# Mutating a nanobody against a DUF2794 domain-containing protein

The target is a DUF2794 domain-containing protein from Alphaproteobacteria.

Target sequence: MQTVSPTARPKPEPVMWTRRELDTILRVYGRFVAQGEWKDYAIDGLRTEAVFSIFRRHSEMPMFSVIKTPADANRQGQFKVVSVSGQILKRGHDLTQVMTVFDKKKFRVID

Starting nanobody, numbered sequentially along the chain: EVQLVESGGGVVQPGGSLRLSCVASRIIDRLLIMAWYRQTPGNQRDWLATIYSDDKTAYADSVKGRFTVSRDNAKNTVYLQMNSLRPEDTALYYCRDLVRDYWGQGTLVTVSS

Modelled complex:
Amino acid sequence: MQTVSPTARPKPEPVMWTRRELDTILRVYGRFVAQGEWKDYAIDGLRTEAVFSIFRRHSEMPMFSVIKTPADANRQGQFKVVSVSGQILKRGHDLTQVMTVFDKKKFRVID
Amino acid sequence: EVQLVESGGGVVQPGGSLRLSCVASRIIDRLLIMAWYRQTPGNQRDWLATIYSDDKTAYADSVKGRFTVSRDNAKNTVYLQMNSLRPEDTALYYCRDLVRDYWGQGTLVTVSS
């Protein structure tokens, strides 16, 4: 007998963050929460992407999304950081390197 | 294939209101981060508003207080409520899925005196 489903055909599994990927994001996230700049986050898995959404404490500050798109791994890289207005702030193959976008001075200056 | 379809545009007098809709096709499993833009001829698309998965929102200064983005997950639809419309709001309005980078084809809003 196939699994629990009579249709048994593979369903699209959501894209998931690995433990190491989440640890990488959360180390950066924890720094900004400690500074009072980031308030909350959400983690979502879609059929084609995994999304880590970052919500800032002040409504006038841009909100950010860290997006994993496995289909892009052989192009410009599967990881990107996107602003509230849809601008890609950094993309690449290595999540740690992509997360360095938040080391830039502009993310530490205006609240 | 068309993934996002805007509707609700039309002709309205200054001071009037319109509600735009953006319906996502069934191939989009769910909406997470959706945004509205507008474009006038010869110009780049201007960002207006973004709505996140937990319904947190952000707005461009030019529309803050007049426009409200919202959504209905059961209908796979995002809305832009536009109040106190001005002639300078005349534009082609687009919705965009910021995660998947899908754009709609736009709906025209004309605010005429």

All structures here are computed, so every effect on binding is a prediction rather than a measurement.

## D29S+S53L+A58Y

The nanobody's Asp29, in CDR1, lies against target Leu46 and hydrogen-bonds to the Arg47 backbone. In CDR2, Ser53 grazes target Asp44, and Ala58 grazes Met63 and Val84. Predicted binding is much weaker, and the mutant has no reliable pose. Shortening residue 29 or crowding CDR2 could each be responsible.

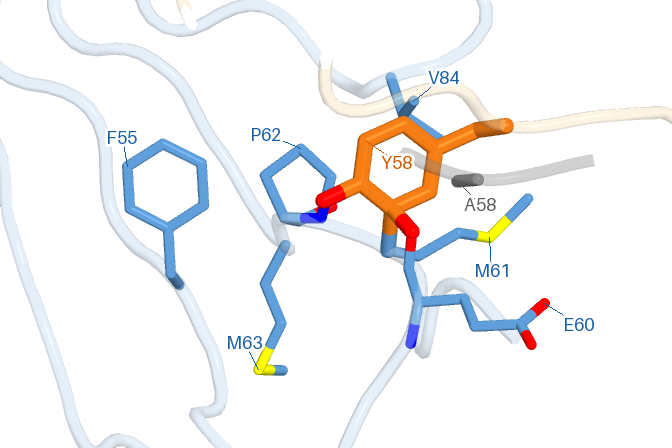
A58Y near target Met61, Met63 and Val84, with the old side chain gray, the new one orange and target residues blue. Here and below, any dashes link polar atoms that lie close in one sampled model; a bond that most other predictions lack is treated as absent in the text.

## I33F

Ile33 of CDR1 only brushes target Val51, Ser53 and Ser65. This mutation alone is predicted to destabilize the complex severely, leaving no dependable binding mode. Light contact need not mean spare room: a rigid ring may not fit here.

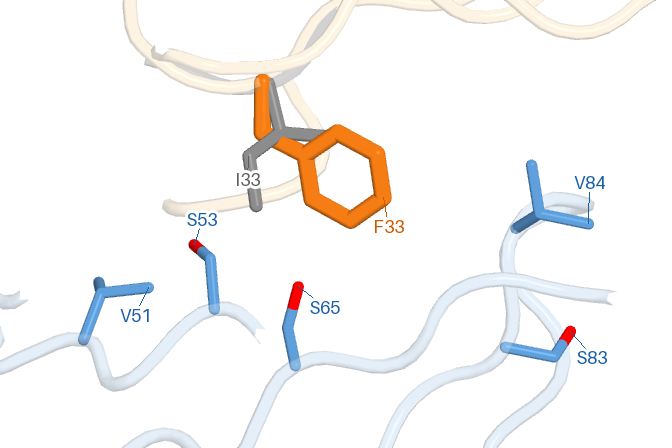
I33F overlaid on the earlier pose, near target Val51, Ser53 and Ser65.

## T50D+Y52V+S53G

In CDR2, Thr50 rests on target Val84 and hydrogen-bonds to its backbone, Tyr52 meets Phe55, Met63 and Val84, and Ser53 skims Asp44. Predicted binding drops sharply, with no trustworthy pose. A carboxylate beside Val84 would be costly to bury, and valine has little of tyrosine's reach.

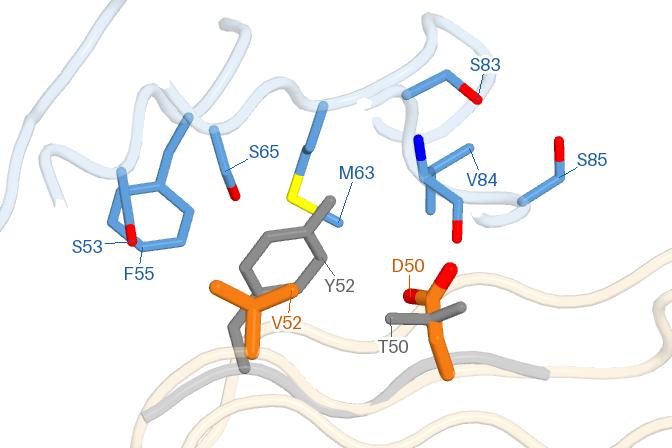
T50D and Y52V overlaid on the earlier pose, near target Phe55, Met63 and Val84.

## D29N+I33F+L98Y

Nanobody Asp29 holds the target's Leu46–Arg47 segment, Ile33 sits lightly by Val51, and Leu98 of CDR3 covers Gly86. Together the mutations are predicted to destabilize the complex greatly, and its geometry becomes uncertain. I33F does that alone, so we learn little about the other two.

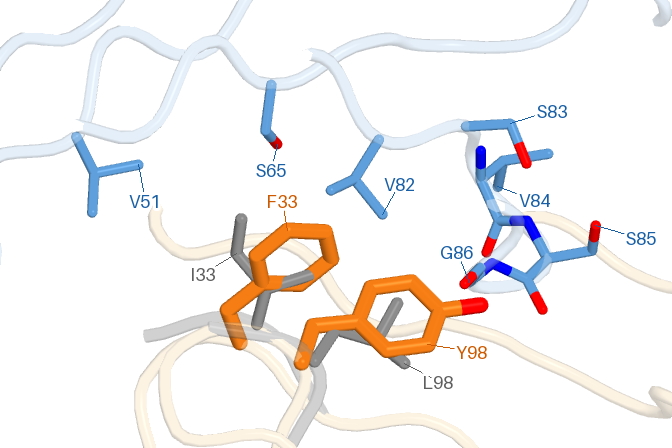
I33F and L98Y overlaid on the earlier pose, with target Val51, Val84 and Gly86.

## R30A+T50L+K56R

Arg30 of CDR1 forms a salt bridge with target Asp44, hydrogen-bonds to the Gly45 backbone and touches Leu46. Nanobody Thr50 bonds to target Val84, and Lys56 leans on Phe55. Predicted binding is far weaker, without a credible pose. Losing both the arginine's charge and the threonine's hydroxyl is a plausible cause.

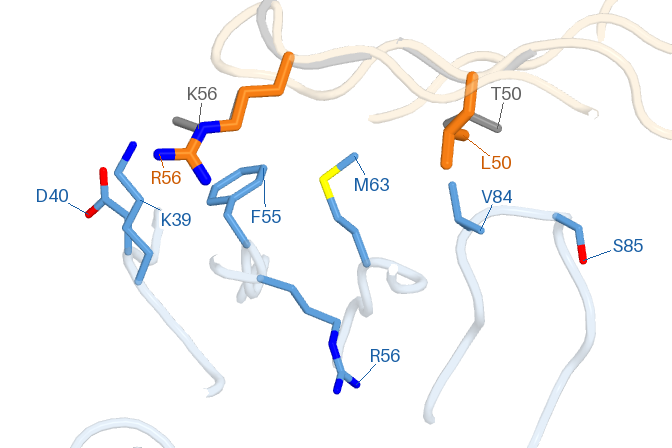
T50L and K56R overlaid on the earlier pose, near target Asp40, Phe55 and Val84.

## D29E+Y52L+R96S

Besides Asp29 at target Arg47 and Tyr52 at Phe55, this mutant changes Arg96 of CDR3, which hydrogen-bonds to the target's Gly86 backbone. The complex is predicted to be much less stable, and no convincing arrangement emerges. Serine is probably too short to replace that bond, though any of the mutations could contribute.

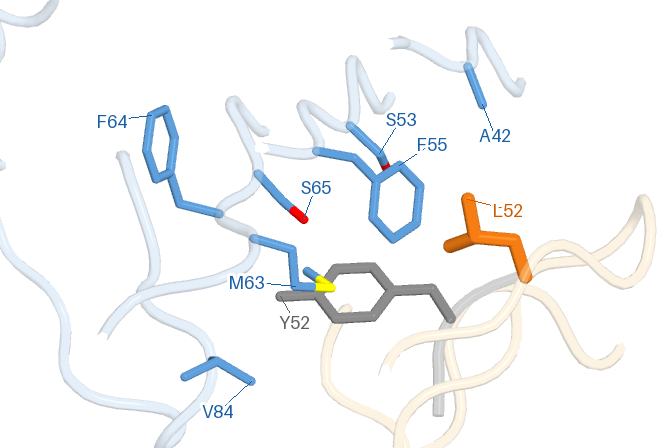
Y52L beside target Phe55, Met63 and Val84.

## D29S+Y52K+L98A

Nanobody Asp29, Tyr52 and Leu98 touch target Leu46, Phe55 and Gly86, respectively. Predicted binding falls steeply, and the nanobody cannot be placed with confidence. All three CDRs are disturbed, perhaps by lost packing at 29 and 98 and a charge brought against nonpolar surface at 52.

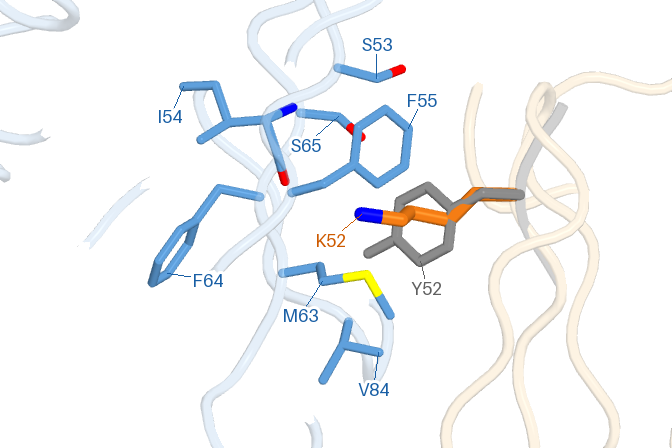
Y52K overlaid on the earlier pose, near target Phe55, Met63 and Val84.

## R30L+Y52L+R96T

Nanobody Arg30 pairs with target Asp44, Tyr52 lies on the Phe55 patch, and Arg96 reaches Gly86. This set is predicted to destabilize the complex strongly, leaving the pose unresolved. Removing both arginines likely costs polar anchors, but their effects cannot be separated from Y52L.

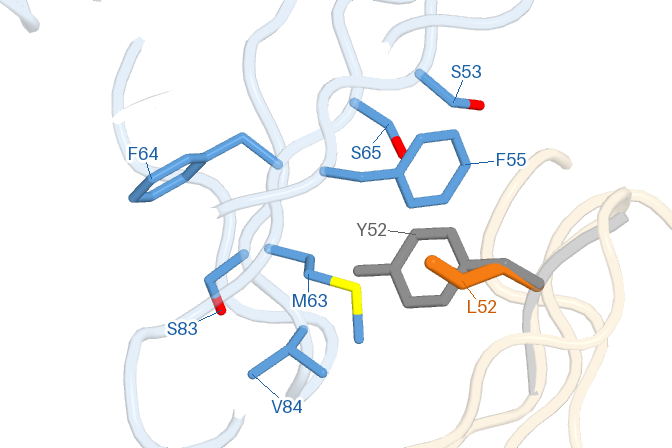
Y52L overlaid on the earlier pose, among target Ser53, Phe55 and Met63.

## Y52Q

Here only Tyr52 changes, the ring against target Phe55, Met63 and Val84. Predicted binding is stronger, and this mutant becomes the working design. Gln52 keeps Phe55, trades the other contacts for Pro62 and hydrogen-bonds to target Ser53. Nanobody Asp29 also settles against Arg47. The amide may suit a site where polar and nonpolar groups meet.

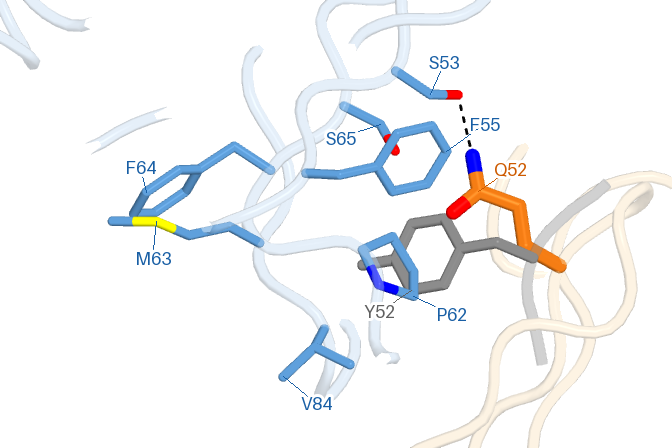
Y52Q with target Ser53, Phe55, Pro62 and Met63.

## I27F+K56R+L98F

In the working design, Ile27 of CDR1 makes a backbone hydrogen bond to target Arg47, Lys56 now touches Glu60, and Leu98 covers Gly86. The mutations are predicted to destabilize the complex substantially. Arg56 meets Phe55 and forms a salt bridge with Asp40, and Phe98 spreads over Val82, Val84, Ser85 and Gly86, but Phe27 loses the hydrogen bond. That loss, or strain from the larger side chains, may outweigh the added contacts.

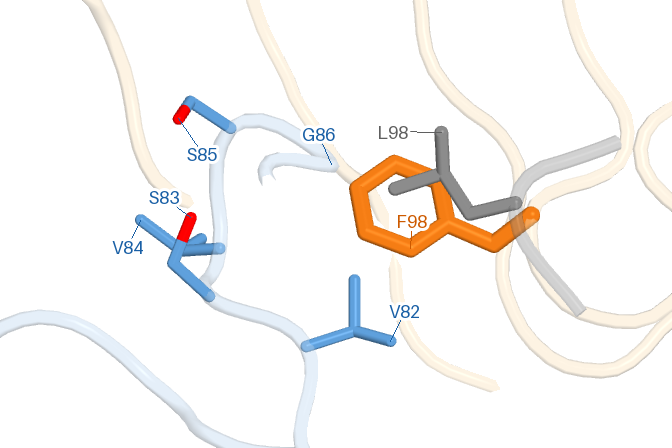
L98F alongside target Val82, Val84, Ser85 and Gly86.

## A58Y

With Gln52 in place, nanobody Ala58 sits against target Met61. Predicted binding is weaker with tyrosine. The ring reaches Met63 and Val84 but gives up Met61. Those contacts look reasonable and do not explain the decline.

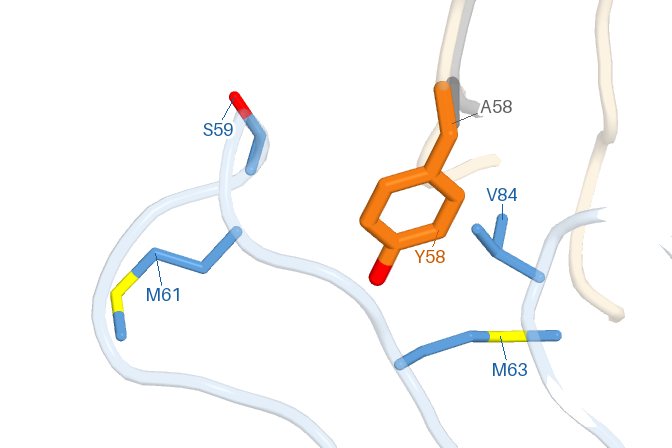
A58Y near target Met61, Met63 and Val84.

## I33M+T50W+L98G

Nanobody Ile33 skims target Val51, Thr50 bonds to the Val84 backbone, and Leu98 lies over Gly86. A large loss of stability is predicted, with no well-defined complex. Tryptophan may overfill the space at Val84, while glycine removes side-chain packing and could loosen CDR3.

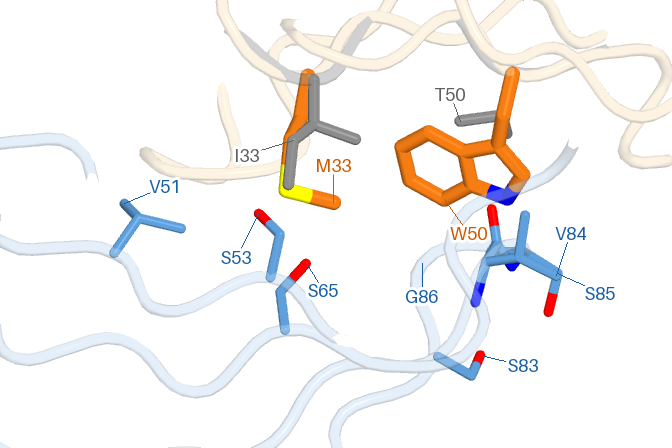
I33M and T50W overlaid on the earlier pose, near target Val51, Ser53 and Val84.

## R26G+S53G+A58G

Arg26 of CDR1 makes glancing contact with target Arg47, as nanobody Ser53 does with Asp44, while Ala58 touches Met61. The glycines are predicted to stabilize the complex, giving a new working design that retains Gln52.

Gly26 and Gly53 make no lasting target contact, and Gly58 just brushes Glu60 and Val84. Nanobody Asp29 loses its packing against Arg47, and Arg100 its salt bridge with target Glu49. The contacts thus leave the gain unexplained; freer loops or less repulsion near Arg47 are possibilities.

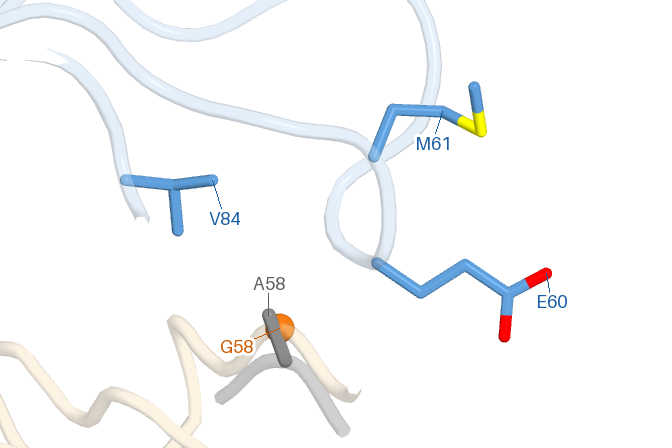
A58G near target Glu60, Met61 and Val84.

## V99I

Val99 of CDR3 nestles against target Glu49 and Val51. With just one more carbon, predicted binding is far weaker. Ile99 keeps both contacts and adds Ile67, and nanobody Asp29 regains its packing on Arg47. No contact is lost to explain this, though the fit may be too tight for isoleucine.

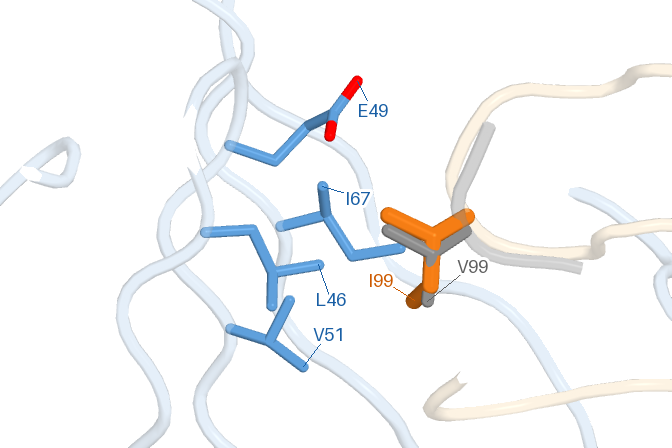
V99I among target Leu46, Glu49, Val51 and Ile67.

## Q52Y

Nanobody Gln52 hydrogen-bonds to target Ser53 and lies against Phe55. Restoring tyrosine leaves predicted binding essentially unchanged, so the working design keeps glutamine. The ring recovers Met63 and Val84 at the expense of the hydrogen bond, and Asp29 again packs against target Arg47. In this glycine-rich background, the trade appears even.

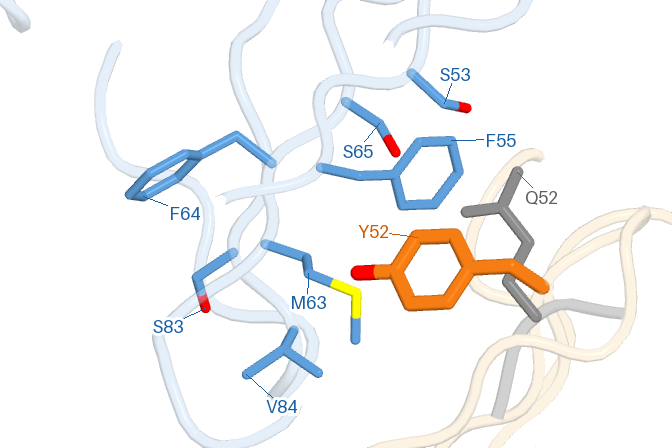
Q52Y with target Ser53, Phe55, Met63 and Val84.

## Q52Y+K56F+G58Y

In CDR2, Gln52 bonds to target Ser53, Lys56 now rests on Phe55, and Gly58 hardly reaches Glu60 and Val84. The combination is predicted to stabilize the complex and becomes the working design.

Tyr52 now hydrogen-bonds to target Asp44 and contacts Ser53, Phe55 and Met63. Phe56 lies against Phe55, and Tyr58 spans Met61, Pro62, Met63 and Val84. The rings may cover this largely hydrophobic patch cooperatively. Q52Y alone is neutral and Tyr58 is unfavorable in an earlier background, so context seems to matter, and no single mutation can take the credit.

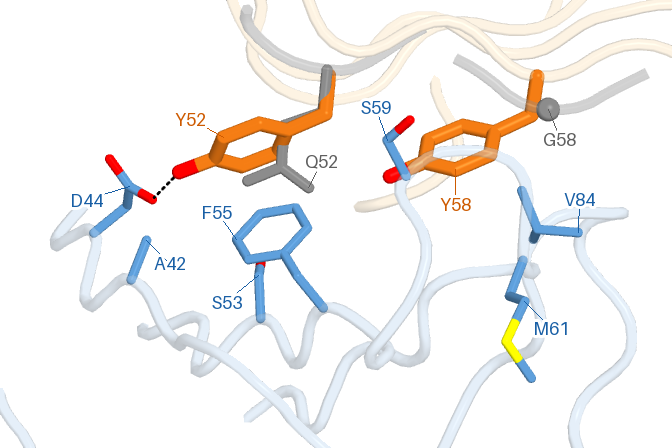
Q52Y and G58Y with target Asp44, Phe55, Met61 and Val84.

## What the predictions favor

The best design carries R26G+S53G+K56F+A58Y relative to the start, with position 52 back to tyrosine. Its interface is modeled with confidence, and its predicted binding is much stronger than the starting nanobody's.

Final sequence: EVQLVESGGGVVQPGGSLRLSCVASGIIDRLLIMAWYRQTPGNQRDWLATIYGDDFTYYADSVKGRFTVSRDNAKNTVYLQMNSLRPEDTALYYCRDLVRDYWGQGTLVTVSS

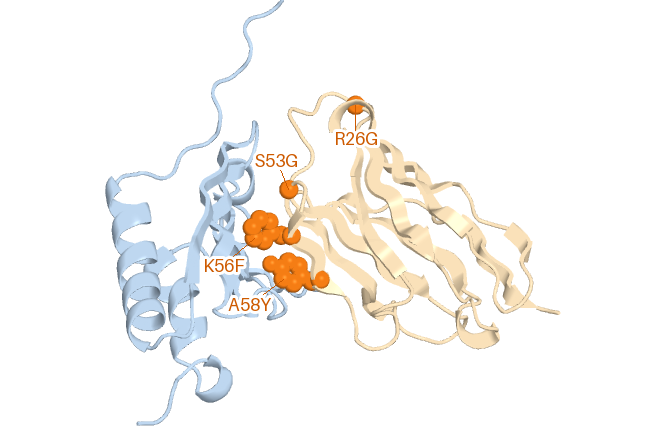
The final complex, with the target pale blue, the nanobody pale orange and side chains that differ from the start as orange spheres.

The predictions favor aromatic side chains together at nanobody positions 52, 56 and 58, covering target Phe55, Met61 to Met63 and Val84. Position 52 also accepts glutamine, which, like tyrosine, can both pack and hydrogen-bond. Glycines at 26 and 53 are compatible with this arrangement.

Around that patch, the best model keeps the original anchors. In CDR1, Asp29 bonds to the target's Arg47 backbone, Arg30 pairs with Asp44, and Leu32 covers Leu46 and Val51. Nanobody Tyr37, Thr50 and Arg96 hydrogen-bond to the target backbone at Ser85, Val84 and Gly86, respectively, while Trp47 and Leu98 add nonpolar packing there. In CDR3, Val99 fits against target Val51 and Ile67, and Arg100 again pairs with Glu49.

The clearest things to avoid are phenylalanine at nanobody position 33, isoleucine at 99, and tyrosine at 58 without its accompanying CDR2 changes. Every mutant altering 29, 30, 50, 96 or 98 also has much weaker predicted binding, although these positions change only in combinations. More contact alone does not ensure a more stable predicted complex.